User: The target is the Fe2+ transport system protein FeoA from Eubacteriales: MSLNKVEKGKYYKIKSVPDMDILKSLGVRENDTVFKKHTYIWGGPTLLEIDSREIAISNAIASSISVEESEVA

The starting nanobody, numbered sequentially along its chain, is: QVQLQESGGGLVQAGGSLRLSCAASGRTSSIDSFGWFRQAPGTEREFVAAIRRSTGSTYYADSVKGRFTISIDKAKNTVYLQMNSLKPEDTAVYYCAAEDRLYDGIDEIYWGQGTQVTVSS

Model: All structures and binding outcomes here are computed predictions rather than measurements.

User: Do the nanobody substitutions E99D, E108F and I109L weaken or strengthen binding?

Model: They weaken predicted binding greatly, leaving no reliable pose. All lie in CDR3, where E99 rests against target W42 and G43, E108 forms a salt bridge with target R53, and I109 pairs its backbone with target E54. Phenylalanine cannot form that bridge, which may contribute.

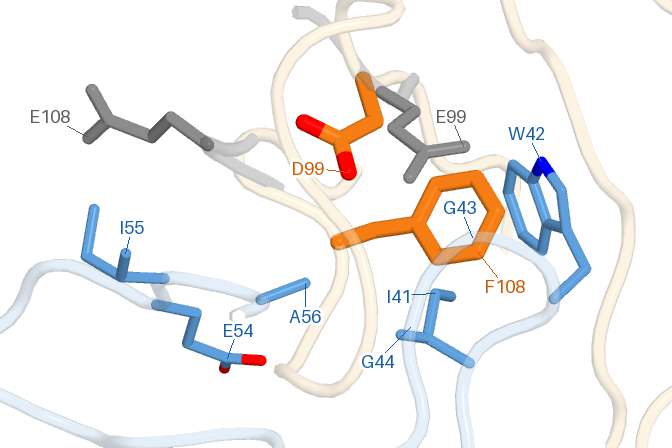
E108F and E99D are laid onto the earlier pose near target W42, G43 and I55, with old side chains gray, new ones orange and target residues blue. These views use one predicted model apiece and draw its polar contacts as dashes; only those that persist from model to model count as bonds in the text.

User: What is the net effect of S33F, Y103K and E108W?

Model: A large predicted loss, with no dependable placement. S33 in CDR1 hydrogen-bonds to target W42, which phenylalanine cannot do. Lysine puts a charge where Y103 meets the target's hydrophobic M20 and I22, and E108W gives up the salt bridge. Any of these could be responsible.

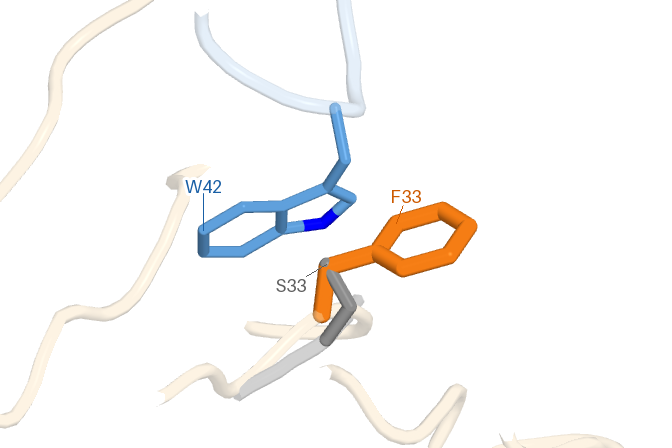
S33F is laid onto the earlier pose beside target W42.

User: Do G105T and I109W cost us anything?

Model: Yes, much predicted binding is lost, and the pose becomes uncertain. Binder G105 and I109 make backbone hydrogen bonds to target S58 and E54. Larger side chains may obstruct that close approach.

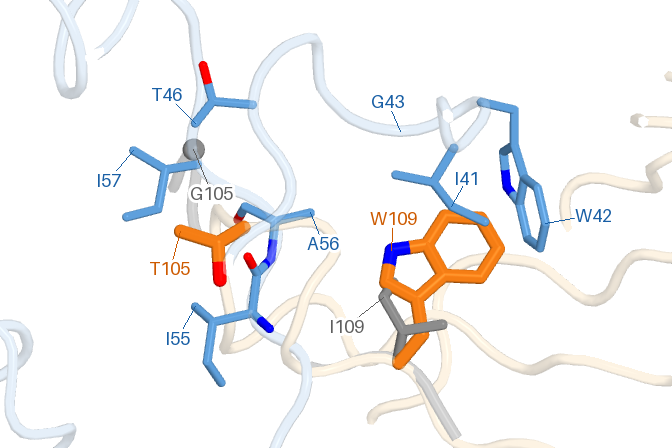
I109W and G105T are overlaid on the earlier pose near target I41, W42 and A56.

User: What do F34W, L102E and I109R do to affinity?

Model: They sharply reduce predicted affinity, and no convincing complex forms. F34 in CDR1 only grazes target W42, but L102 lies against target L26, and I109 against target E54 and A56. Charges may suit those packing positions poorly.

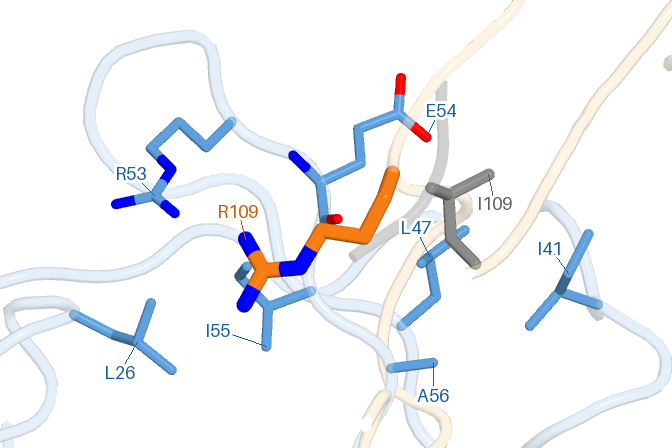
I109R is overlaid on the earlier pose near target R53, E54 and A56.

User: Predict the effect of F34M, A97T and I106Y on complex formation.

Model: It is predicted to be strongly disfavored, with no trustworthy pose. Binder A97 sits against target W42, and I106 nestles among the target's helical I22, L23 and I61. Threonine and tyrosine may crowd those sites, while F34M could disturb the nanobody's own packing.

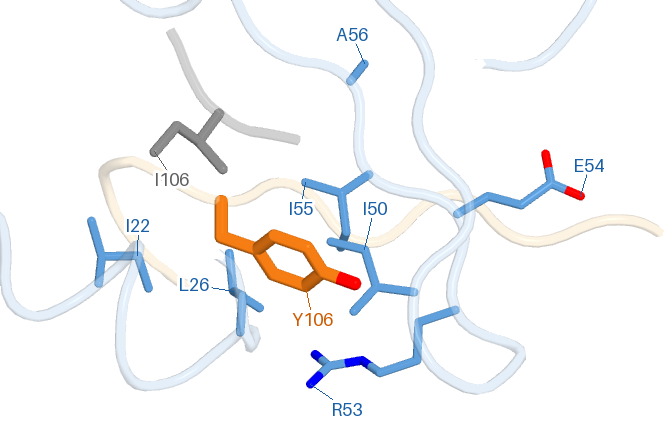
I106Y is laid onto the earlier pose near target I22, L26 and I55.

User: Any binding penalty from F34K, L102T and Y103F?

Model: Yes, a heavy predicted penalty, and the binder's position is unresolved. Threonine offers target L26 less hydrophobic surface, while phenylalanine keeps the ring that meets target M20 and I22. Position 34 usually faces a nanobody's core, so lysine there may harm the fold.

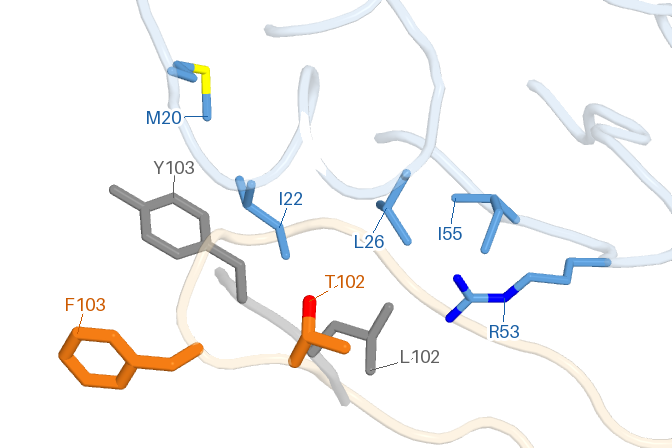
Y103F and L102T are overlaid on the earlier pose near target M20, I22 and L26.

User: Do S33L and E99R weaken or strengthen binding?

Model: They strengthen predicted binding, and this variant becomes the running best. L33 gives up serine's hydrogen bond but still presses on target W42. R99 keeps contact with that tryptophan and adds hydrogen bonds to the target backbone at W42 and G44, which may outweigh the loss of binder F47's contact with W42. Neither substitution can take the credit alone.

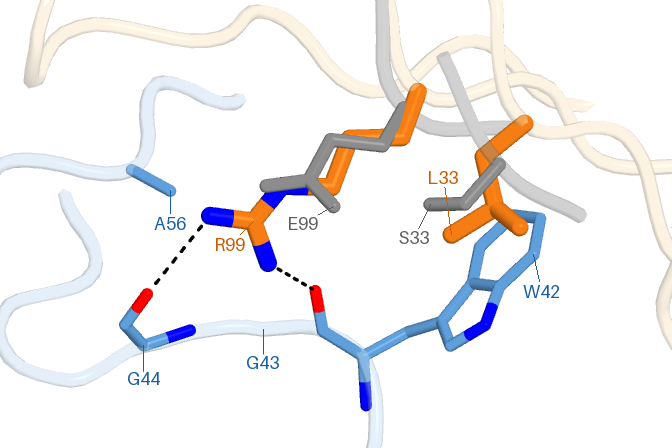
E99R and S33L are shown with target W42, G43 and G44.

User: What is the net effect of L33A, D100A and D107H on the running best?

Model: Essentially none is predicted, so the running best stands. A33 still touches target W42, and binder position 100 has no steady contact before or after. H107 keeps aspartate's backbone hydrogen bond to target A56, which may explain the tolerance. Binder R99 loses its bond to target G44, and I106 its contact with target L23, at no apparent net cost.

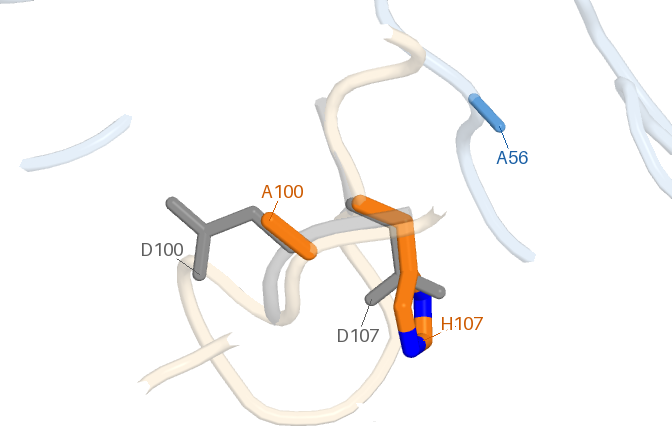
D107H and D100A are shown with target A56.

User: Do L33I, G105T and E108K cost us anything?

Model: Yes, predicted binding drops steeply, with no reliable pose. Lysine replaces the salt bridge to target R53 with a likely repulsion. Threonine may again hinder the backbone bond to target S58, and isoleucine changes the shape facing target W42.

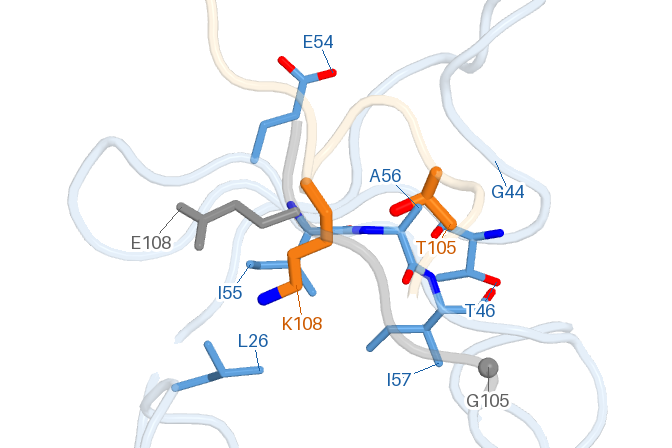
G105T and E108K are laid onto the earlier pose near target E54, I55 and I57.

User: What do G35D, I106N and D107L do to affinity?

Model: They greatly reduce predicted affinity, and the model cannot place the binder confidently. G35D adds bulk and charge at the edge of target W42, while I106N puts a polar group in the target's hydrophobic helical patch. Both seem likelier causes than D107L, since that position holds target A56 through its backbone.

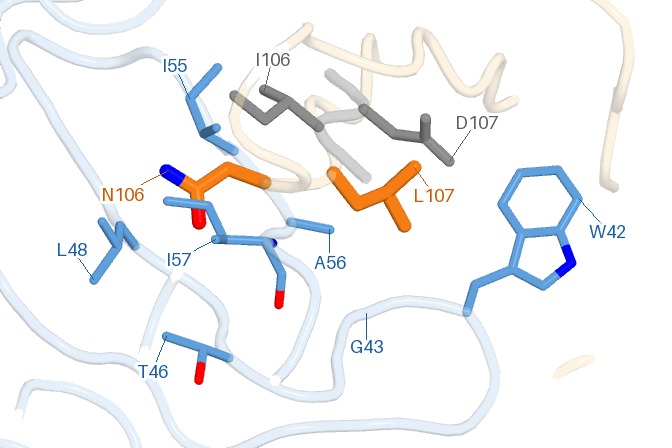
I106N and D107L are overlaid on the earlier pose near target I55, A56 and I57.

User: Predict the effect of A97W, G105S and I106M on complex formation.

Model: It is predicted to be much less favorable, with no convincing arrangement. Tryptophan may not fit where alanine meets target W42. Serine could restrict the loop near target S58, and methionine reshapes the contact with target I22 and I61.

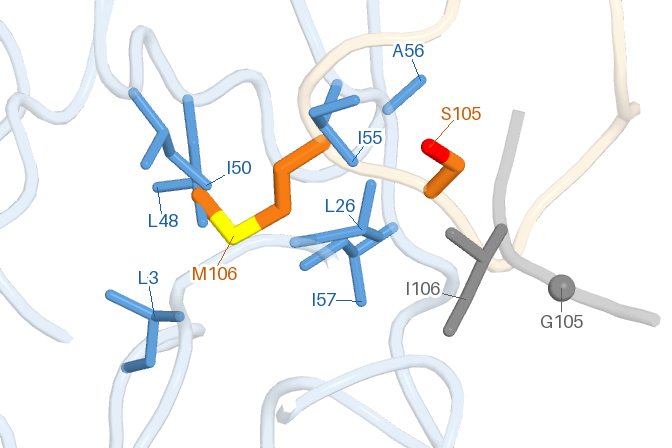
I106M and G105S are laid onto the earlier pose near target L26, I55 and I57.

User: Any binding penalty from A50F, Y59N and D107L?

Model: None; the model predicts a bonus, making this the running best. L107 keeps the backbone bond to target A56 and adds packing against it. In CDR2, F50 contacts target W42 as alanine did, while position 59 has no steady target contact either way. The added hydrophobic surface may help, although binder R99 loses its hydrogen bonds to target W42 and G44.

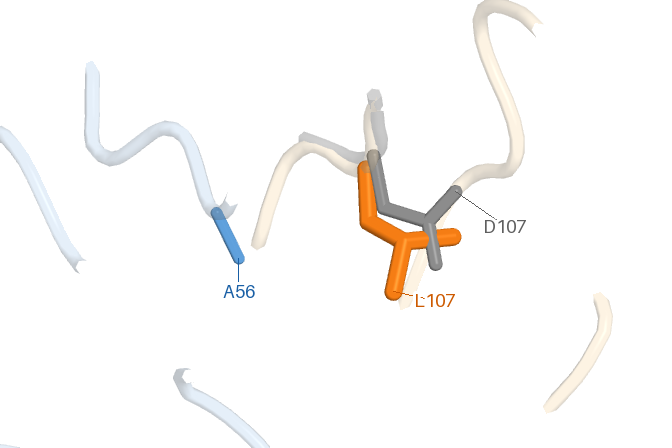
D107L is shown beside target A56.

User: Do G105L and E108F weaken or strengthen binding?

Model: They weaken predicted binding severely, leaving the pose uncertain. Leucine adds bulk where glycine bonds to target S58. Phenylalanine might still pack against target I55, but it forfeits the charge pairing with target R53.

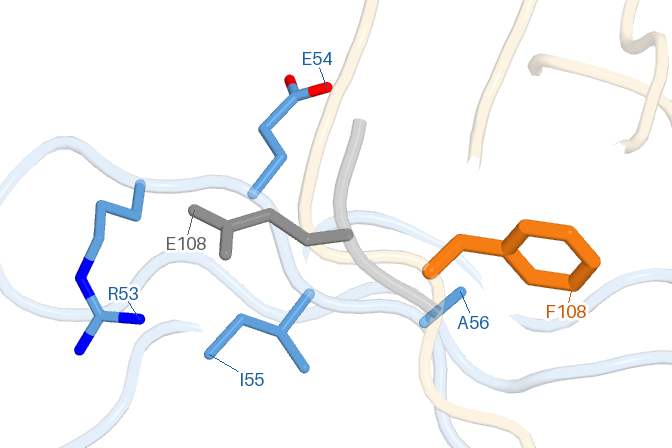
E108F is shown with target R53, E54, I55 and A56.

User: What is the net effect of L33I, Y103N and I106R?

Model: A large predicted loss, without a dependable complex. Asparagine removes the ring against target M20 and I22, and arginine brings charge toward target I22 and I61. Both seem poorly matched to that hydrophobic surface, though L33I beside target W42 may also contribute.

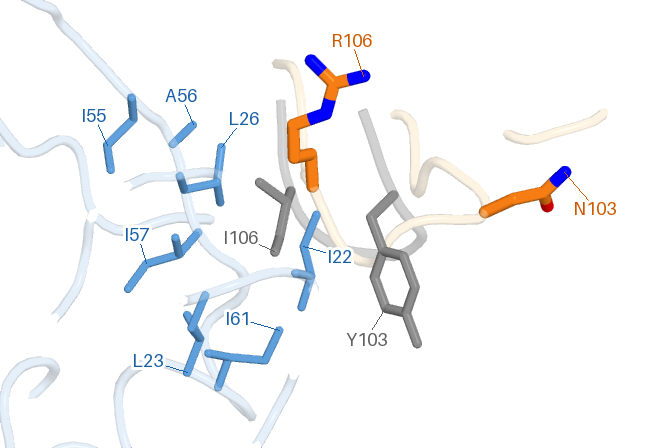
I106R and Y103N are shown with target I22, L23 and I61.

User: Do F50A, R99K and L107H cost us anything?

Model: No, predicted binding improves, and this becomes the running best. K99 lies against target W42 and restores the hydrogen bond to its backbone. A50 now only brushes that tryptophan, and H107 keeps the backbone bond to target A56 without leucine's packing. The restored bond may help, but the contacts do not fully explain the gain.

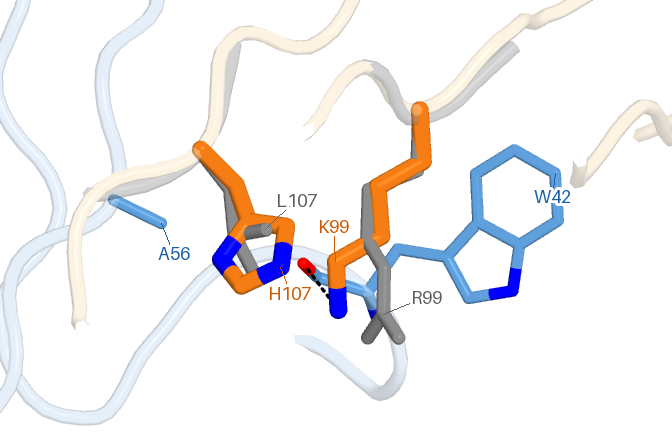
L107H and R99K are shown with target A56 and W42.

User: What do L33M, I106L and H107D do to affinity?

Model: They reduce predicted affinity, so the running best stands. M33 still contacts target W42, and D107 keeps the backbone bond to target A56. L106 reaches target L23 and I57 in addition to I22 and I61. The contacts do not explain the decline: touching more residues need not mean a better fit.

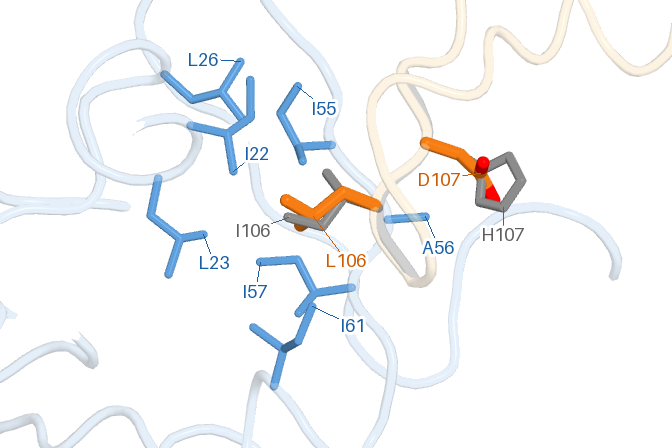
I106L and H107D are shown with target I22, L23, A56, I57 and I61.

User: Which design is best overall?

Model: The one from round 15, carrying S33L, Y59N, E99K and D107H relative to the start. It has far better predicted binding than the starting nanobody and a confidently modelled interface.

Its sequence is: QVQLQESGGGLVQAGGSLRLSCAASGRTSSIDLFGWFRQAPGTEREFVAAIRRSTGSTNYADSVKGRFTISIDKAKNTVYLQMNSLKPEDTAVYYCAAKDRLYDGIHEIYWGQGTQVTVSS

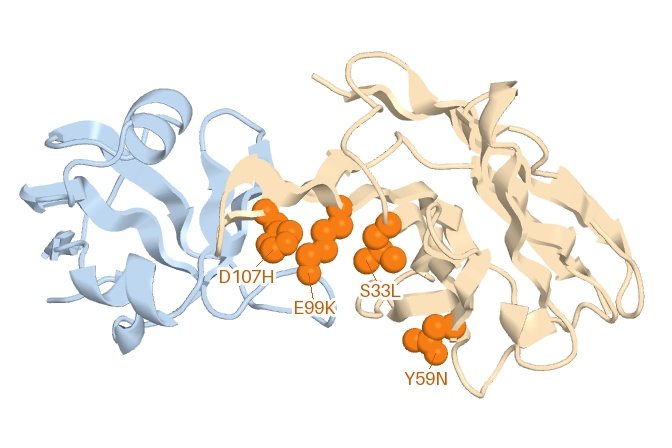
The whole final complex shows the target in pale blue, the binder in pale orange and side chains that differ from the start as orange spheres.

User: What does this target want from a binder?

Model: The predictions favor surrounding target W42 with binder L33, F37, a small A97 and a long, positive residue at 99, where lysine can both pack and bond to the target backbone. Framework F37, F47 and W111 cover neighboring target Y40 and I41.

They also favor CDR3 running along the target's strand, with binder G105, H107 and I109 bonded to the backbone of target S58, A56 and E54. Position 107 accepts varied side chains, whereas the better designs all keep glycine at 105, isoleucine at 109 and glutamate at 108, opposite target R53. Binder W111 adds a hydrogen bond to target E54.

Against the target's M20, I22, L26 and I61, the predictions favor hydrophobic binder residues L102, Y103 and I106. They argue against polar or charged replacements there, added bulk at 97 or 105, changes at 34 or 35, and loss of the acid at 108. Every round combines substitutions, so these preferences remain inferences about individual positions.